Engineer: A threonine flanked by cysteines stands out in this site on the target, a Mut7-C RNAse domain-containing protein from Thermofilaceae.

The target sequence is: MEVVVDGMLGKLARWLRLVGVRALYYSGADDREIETLLEQKPGLLFLTRDKALQRHLSRRGFKALLVPEGREEDVLAHVFQRLGVEPIFRPERALCSICGSPLARASREDVAGLVPARVLDAYSEFYVCTGCGQVYWLGTHIREIEKTLEKVRCIVYGKALC

The starting 70-residue minibinder is: QRLFSPAEVREIIRDIRRARAALRAAGLDPNGPAALDLLFENGTAPEDPEEFVRQVREAERRGRYFLVKQ

The two are predicted to dock like this:
């Protein structure tokens, strides 16, 4: 699945990549430029918080989703439901938050010299972006990501304990 | 979903290092929006560093990017 994300929604683009969605991050300020992109890639969904732009694009026959304001987990639940995307982190399906390329699992030996020695000593599982070479590991920030996704799953699947 | 063998991973890392070095030698930013946009479109490390340099220069000349520096 591929979507275009408004430049004001950079954090949402990172979340989408994290759950395996190919999110194009729109950085232009010109509405005509976004229309040109959507004309060139028919059926591509545009995500925006700009109500007037969403209405305009929809009238022109483009797919445009209005992203609601609110708490992060509520926004993510809304977007993931509308996209039909599971709010689940799988490192083998995750995309690079920087360039959007797939990740490859790498050994400690493969990433030696690319990460600080303390990281190399503390972790055994590494992932390398196949496009830009950014190295990832399942550190403490993964626990925060999983907590957020648990809350999102509770909202999406009706478990109001969140 | 594609699985990579250990030999493939080592090759990918080597190709990335060569591509990034070629960009820096050409005075280009390997982490700039033009390079990142092309990596997004291709989905993998570039095989030919010199062709990648040419593509990044062309993208910078156009001045439009869909990926924003983070």
């Amino acid at each position: 699945m591929e979507v275009v994300v408004d430049g004001m929604l950079g954090k949402l683009a990172r979340w989408l990549r994290l759950v395996g969605v190919r999110a194009l991050y729109y950085s232009g300020a010109d509405d005509r430029e976004i229309e040109t992109l959507l004309e060139q890639k028919p059926g591509l969904l545009f995500l925006t918080r700009d109500k007037a732009l969403q209405r305009h694009l929809s009238r022109r026959g483009f797919k445009a989703l209005l992203v609601p304001e609110g708490r992060e987990e509520d926004v993510l639940a809304h977007v993931f439901q509308r996209l039909g995307v599971e709010p689940i982190f799988r490192p083998e399906r995750a995309l690079c938050s920087i360039c959007g390329s797939p990740l490859a699992r790498a050994s400690r030996e493969d990433v030696a010299g690319l990460v600080p020695a303390r990281v190399l000593d503390a972790y055994s599982e590494f992932y390398v972006c196949t496009g830009c070479g950014q190295v990832y590991w399942l550190g403490t920030h993964i626990r925060e990501i999983e907590k957020t996704l648990e809350k999102v799953r509770c909202i999406v699947y009706g478990k109001a304990l969140c | 979903q594609r699985l990579f063998s250990p030999a493939e991973v080592r090759e990918i890392i080597r190709d990335i290092r060569r591509a990034r070095a070629a960009l820096r030698a050409a005075g280009l930013d390997p982490n700039g929006p033009a390079a990142l946009d092309l990596l997004f479109e291709n989905g993998t490390a570039p095989e030919d560093p010199e062709e990648f340099v040419r593509q990044v220069r062309e993208a910078e000349r156009r001045g439009r990017y869909f990926l924003v520096k983070q």

Analyst: That is target Thr130, which meets the binder's first helix and loops. All structures and effects here come from computation, not experiment.

Engineer: What does I12F+F40N do? Binder Ile12 rests on target Thr130, and binder Phe40 on target Arg22, Ala23, Leu24 and Gly100.

Analyst: This candidate is expected to be a weaker binder than the start, our initial reference. It cannot be placed reliably. Losing the ring at 40 may matter, but so may extra bulk at 12.

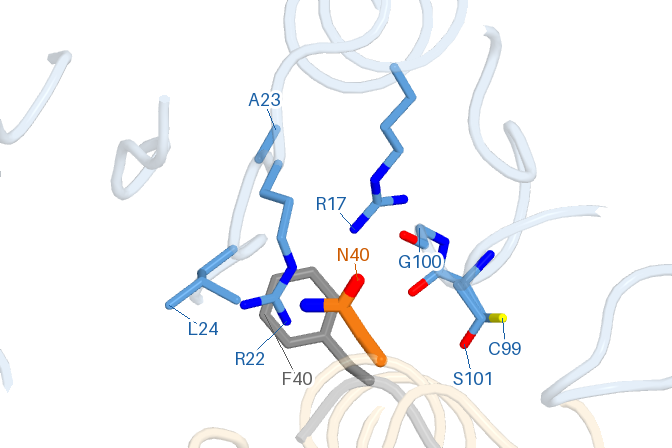
F40N near target Arg22 and Leu24, with the old side chain gray, the new one orange and target residues blue. Throughout, dashed lines are the polar contacts of just the one model drawn; the text goes by what most predictions agree on, which may be fewer bonds.

Engineer: And R17K+F40D? Besides changing that ring, it replaces binder Arg17, which grazes target Ala112 and Leu114.

Analyst: The pair is predicted to be harmful. No dependable arrangement emerges; aspartate plausibly suits that largely nonpolar patch poorly.

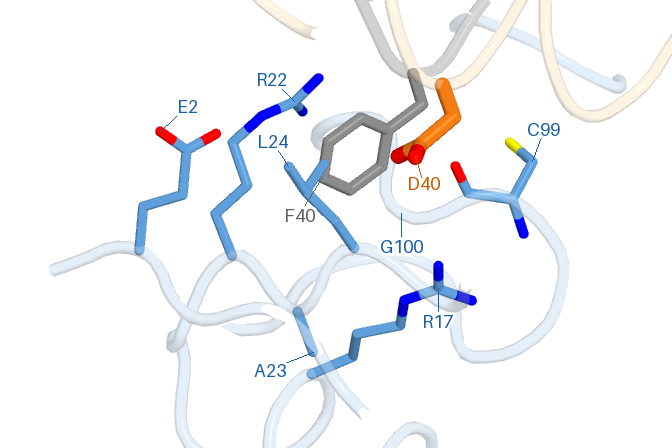
F40D beside target Glu2, Arg22 and Leu24.

Engineer: What about L39M+F66Y? Binder Leu39 lies against target Cys99, Gly131 and Cys132, and binder Phe66 against target Leu37.

Analyst: Weaker binding is expected. Both substitutions are conservative, yet the docking is uncertain, so contacts offer no explanation.

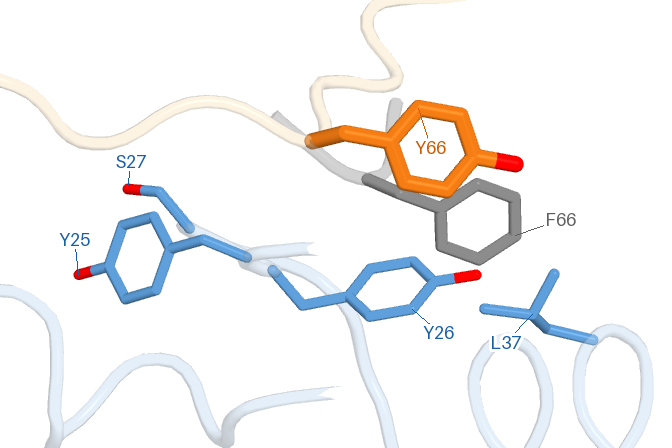
F66Y near target Tyr26 and Leu37.

Engineer: In T44Q+Q70W, binder Thr44 skims target Ser101, Thr130 and Gly131, while binder Gln70 hydrogen-bonds to target Arg14.

Analyst: Replacing them is predicted to be harmful. The complex is poorly defined, so loss of the Gln70 bond is only a possible cause.

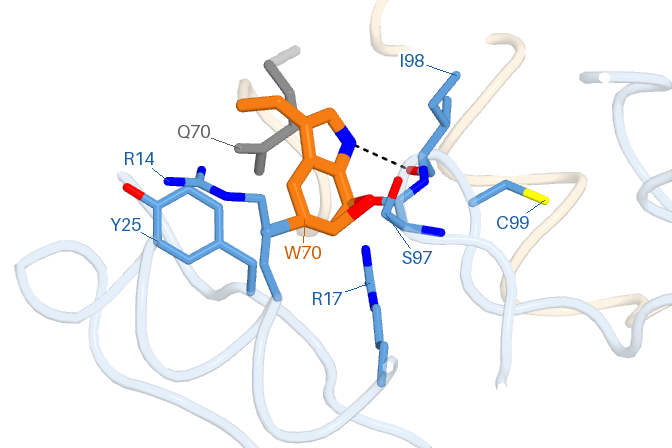
Q70W near target Arg14, Arg17 and Tyr25.

Engineer: And F4Y alone? Binder Phe4, in the opening loop, touches target Ala104 and Thr130.

Analyst: This is expected to be a stronger binder and becomes the reference. Tyrosine keeps the same partners, so the contacts leave the gain unexplained.

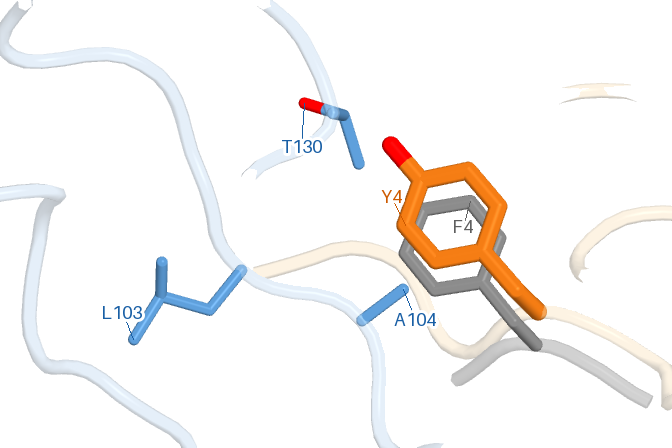
F4Y beside target Ala104 and Thr130.

Engineer: How does R17N+F66M fare? Binder Arg17 brushes target Leu114, and binder Phe66 still meets target Leu37.

Analyst: It is predicted to be harmful. Binder Asn17 has no stable partner, and Met66 shifts to target Tyr26. Binder Arg20 gains a bond to the target Cys132 backbone, apparently too little compensation.

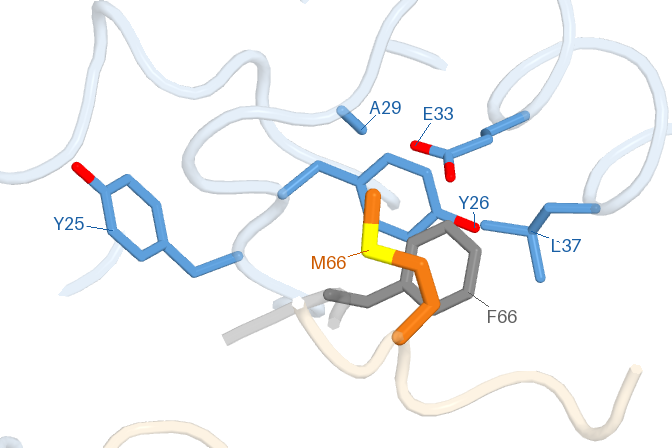
F66M near target Tyr26 and Leu37.

Engineer: Consider G43A+V68F. The backbone of binder Gly43 hydrogen-bonds to target Thr130, and binder Val68 sits against target Tyr25 and Ser27.

Analyst: The candidate is expected to bind more weakly. Binder Phe68 reaches target Arg17, Tyr25 and Ile98, but the bond at 43 disappears, as does one from binder Gln1 to target Glu92. Those losses may outweigh the added packing.

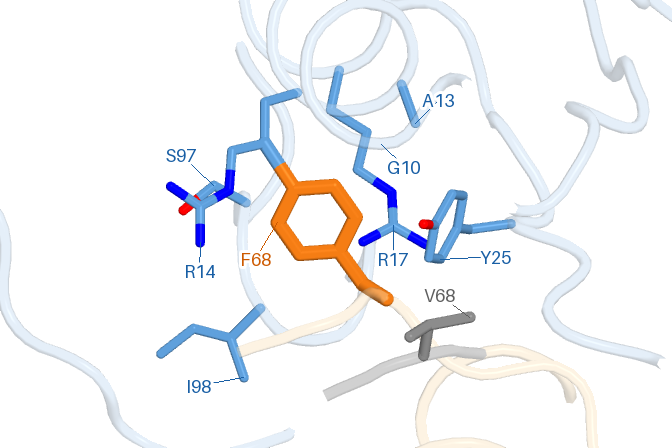
V68F near target Arg17, Tyr25 and Ile98.

Engineer: What of G43D+T44G? It changes that glycine and binder Thr44, which lightly touches target Thr130 and Gly131.

Analyst: A far weaker binder is expected, with no trustworthy placement. A charge in this loop may be costly, or the backbone may be disturbed.

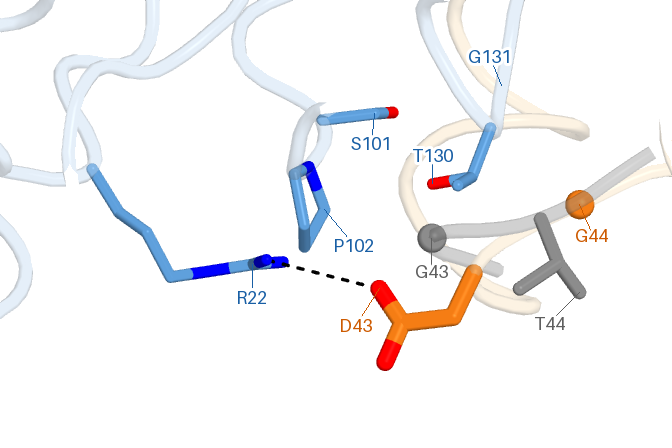
G43D+T44G near target Arg22, Ser101 and Thr130.

Engineer: And Q1K+T44Q? Binder Gln1 contacts target Glu92 and Arg93 and bonds to the backbones of target Glu92 and Leu103; binder Thr44 is as before.

Analyst: These are predicted to be harmless but no real gain, so the reference stays. Binder Lys1 holds no lasting contact and Gln44 remains peripheral, suggesting that the Gln1 bonds are dispensable.

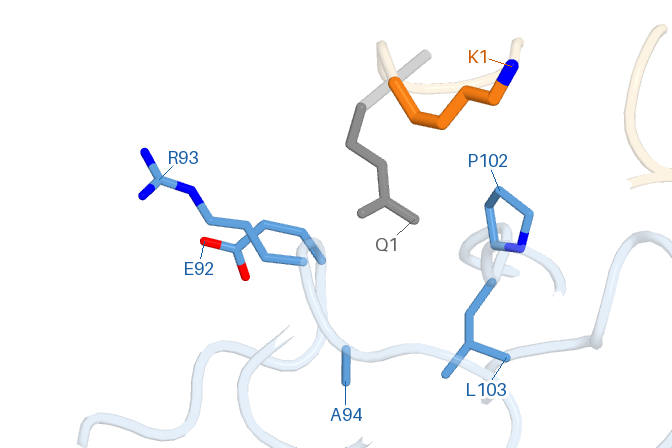
Q1K near target Glu92, Arg93 and Leu103.

Engineer: Q1M+V68I changes that same glutamine, plus the binder valine on target Tyr25 and Ser27.

Analyst: Together they are predicted to be harmful. Binder Met1 only grazes target Glu92, and binder Ile68 target Tyr25. Since Gln1 seems replaceable, looser tail packing is the likelier cause.

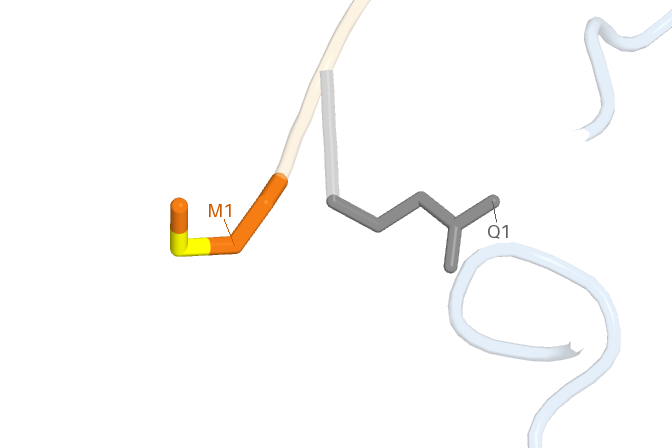
Q1M with the old binder laid onto the new pose, and no target residue close enough to draw.

Engineer: What about L36M+F40Y, in the second helix? Binder Leu36 touches target Ile98, and binder Phe40 covers the patch around target Leu24.

Analyst: It is expected to be a much weaker binder. With no reliable pose, neither substitution can be singled out, though this helix face may be sensitive to shape.

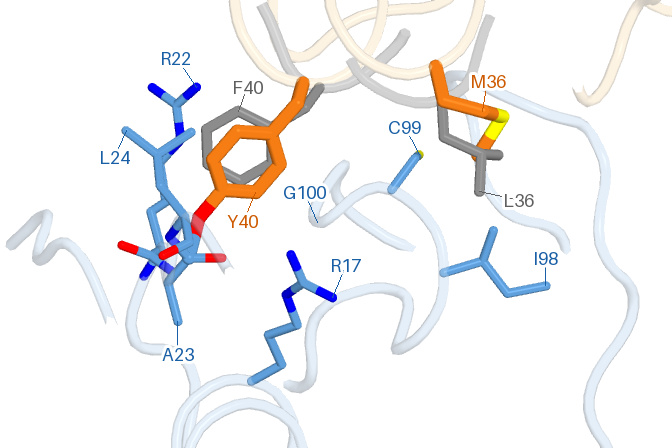
L36M+F40Y near target Arg22, Leu24 and Ile98.

Engineer: And G43N+T44G? Binder Gly43 has its backbone bond to target Thr130, and binder Thr44 its light contact nearby.

Analyst: The pair is predicted to be helpful and is carried forward. Binder Asn43 hydrogen-bonds to target Arg22 and rests on Pro102, while binder Gly44 replaces Leu39 as backbone partner of target Ser101. Only residue 43 differs from G43D+T44G, so the neutral amide appears to suit this spot far better than a carboxylate, despite the nearby arginine.

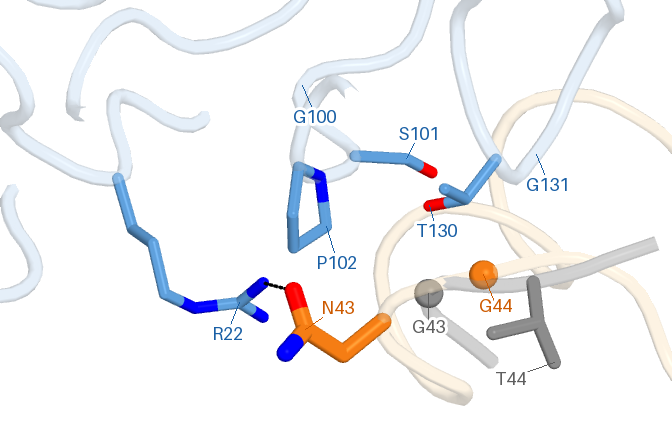
G43N+T44G beside target Arg22, Ser101 and Pro102.

Engineer: How about F40Y+L67P? Binder Phe40 now meets target Glu2, Arg22, Ala23 and Leu24, the last shared with binder Leu67.

Analyst: That is predicted to be very harmful. Binder Tyr40 slides to target Leu24, Cys99 and Gly100, binder Pro67 meets target Tyr26, and binder Asn43 loses its bond to target Arg22. Either substitution could be displacing the interface.

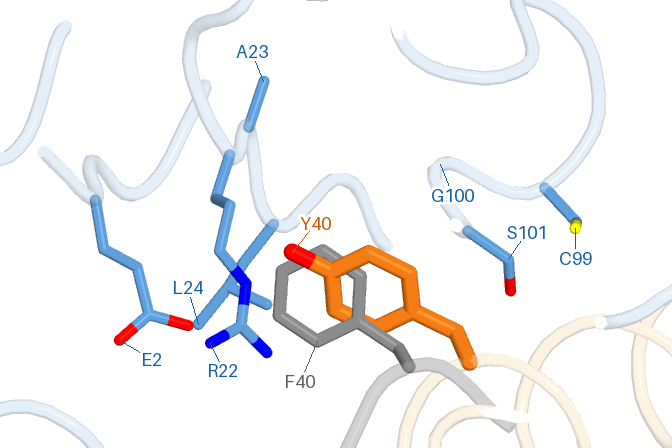
F40Y near target Leu24, Cys99 and Gly100.

Engineer: In D37Y+L67I, binder Asp37 on the second helix lacks a consistent partner, and binder Leu67 leans on target Leu24.

Analyst: A stronger binder is expected, making this the reference. Binder Tyr37 takes over target Leu24, binder Ile67 skims target Tyr25 through Ser27, and binder Val68 gains target Cys99. Covering the leucine with a ring may help, although binder Glu41 now nears the like-charged target Glu2.

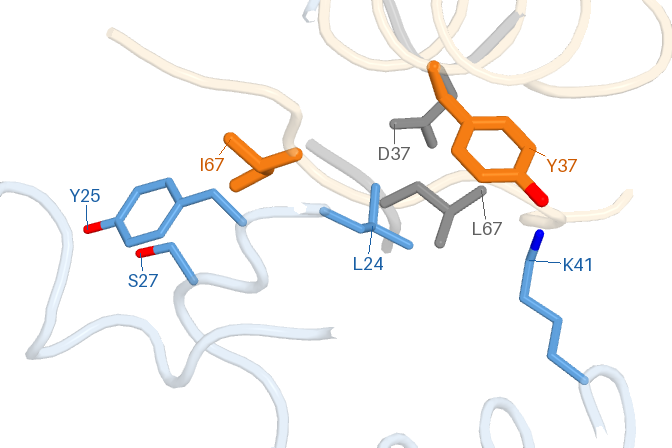
D37Y+L67I near target Leu24 and Tyr25, with the old binder laid onto the new pose.

Engineer: What does R17A+E41H do? Binder Arg17 brushes target Leu114; binder Glu41, near target Glu2, forms a salt bridge with target Lys41.

Analyst: Much weaker binding is predicted. Binder Ala17 has no stable contact and His41 hardly reaches the lysine, while the tail loses packing on target Tyr26 and Cys99. The salt bridge is probably worth more than relieving the repulsion.

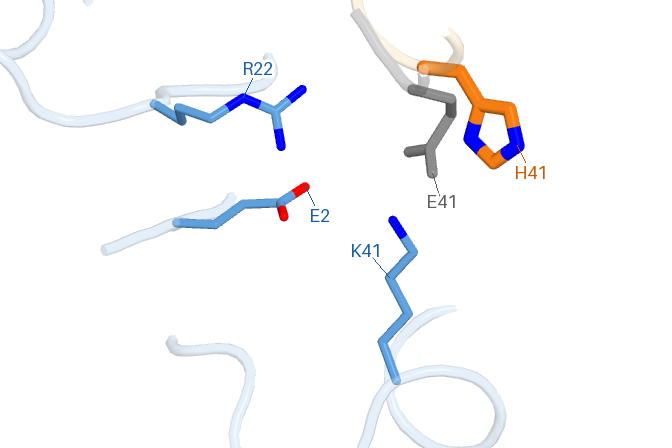
E41H near target Glu2 and Lys41.

Engineer: And A26N+K69N? Binder Ala26, in the first helix, has no regular partner; binder Lys69 lies on target Tyr25.

Analyst: This candidate is expected to be a stronger binder and becomes the reference. Binder Asn26 stays unengaged, and Asn69 moves to target Ile98. Binder Gln1, Phe40 and Phe66 gain contacts with target Arg93, Gly100 and Val4 respectively, while binder Ile13 and Ala45 lose packing. The benefit may come from this broader resettling.

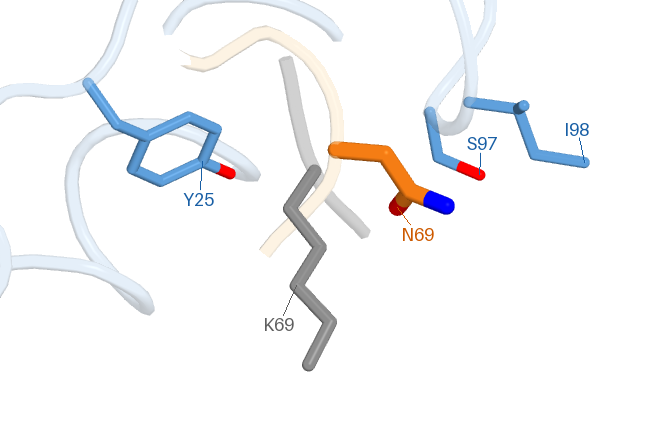
K69N near target Tyr25 and Ile98.

Engineer: What about F40Y+N43P? Binder Phe40 occupies its patch, and binder Asn43 holds target Arg22 and Pro102.

Analyst: The change is predicted to be harmless, leaving the reference in place. Binder Tyr40 keeps most of the packing and hydrogen-bonds to target Glu2, and binder Pro43 meets target Ser101. Binder Gly44 and Ala45 lose their backbone bonds, so gains and losses may cancel. Tyrosine's fit seems to depend on context.

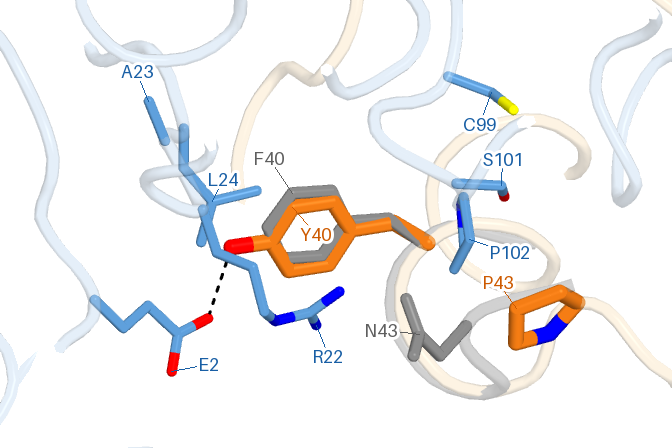
F40Y+N43P beside target Glu2, Arg22 and Ser101.

Engineer: And V68Y+N69P? Binder Val68 touches target Cys99 and bonds through its backbone to target Arg17; binder Asn69 rests on target Ile98.

Analyst: It is expected to be a weaker binder. Binder Tyr68 bonds to target Arg17 and reaches Leu24 and Tyr25, but binder Pro69 only grazes that tyrosine, and binder Phe66 loses target Val4 and Ile34. The tail may be pulled out of position.

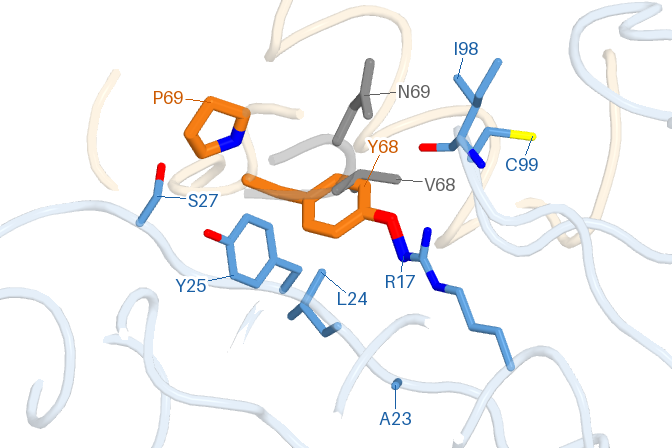
V68Y+N69P near target Arg17, Tyr25 and Ile98.

Engineer: Which design is best overall?

Analyst: The one carrying F4Y+A26N+D37Y+G43N+T44G+L67I+K69N. It is expected to be a far stronger binder than the start, with a confidently modelled interface.

Its sequence is: QRLYSPAEVREIIRDIRRARAALRANGLDPNGPAALYLLFENNGAPEDPEEFVRQVREAERRGRYFIVNQ

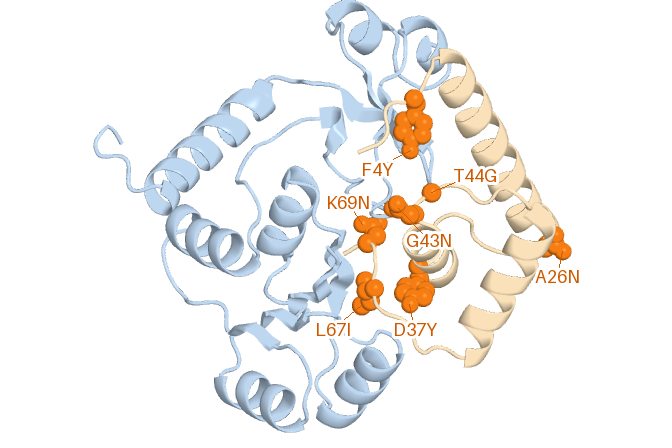
The final complex, with the target pale blue, the binder pale orange and side chains that differ from the start as orange spheres.

Engineer: So what does this target want?

Analyst: The predictions favor binder Tyr4, Ile12 and Ile16 around target Thr130, and binder Leu36 and Leu39 on target Ile98 and the cysteine loops. They favor phenylalanine at binder 40, over target Arg22 through Leu24, and at binder 66, among target Val4, Tyr26, Ile34 and Leu37. The preferred polar links join binder Glu41 to target Lys41, binder Asn43 to target Arg22, and the binder Gly44 and Ala45 backbones to target Ser101 and Thr130.

They disfavor small polar residues at binder 40, aspartate at 43, losing the acid at 41, replacing Phe66 and enlarging Val68; tyrosine at 40 is risky. Most of these lessons rest on paired substitutions, so only Tyr4 and the preference for asparagine over aspartate at 43 are isolated.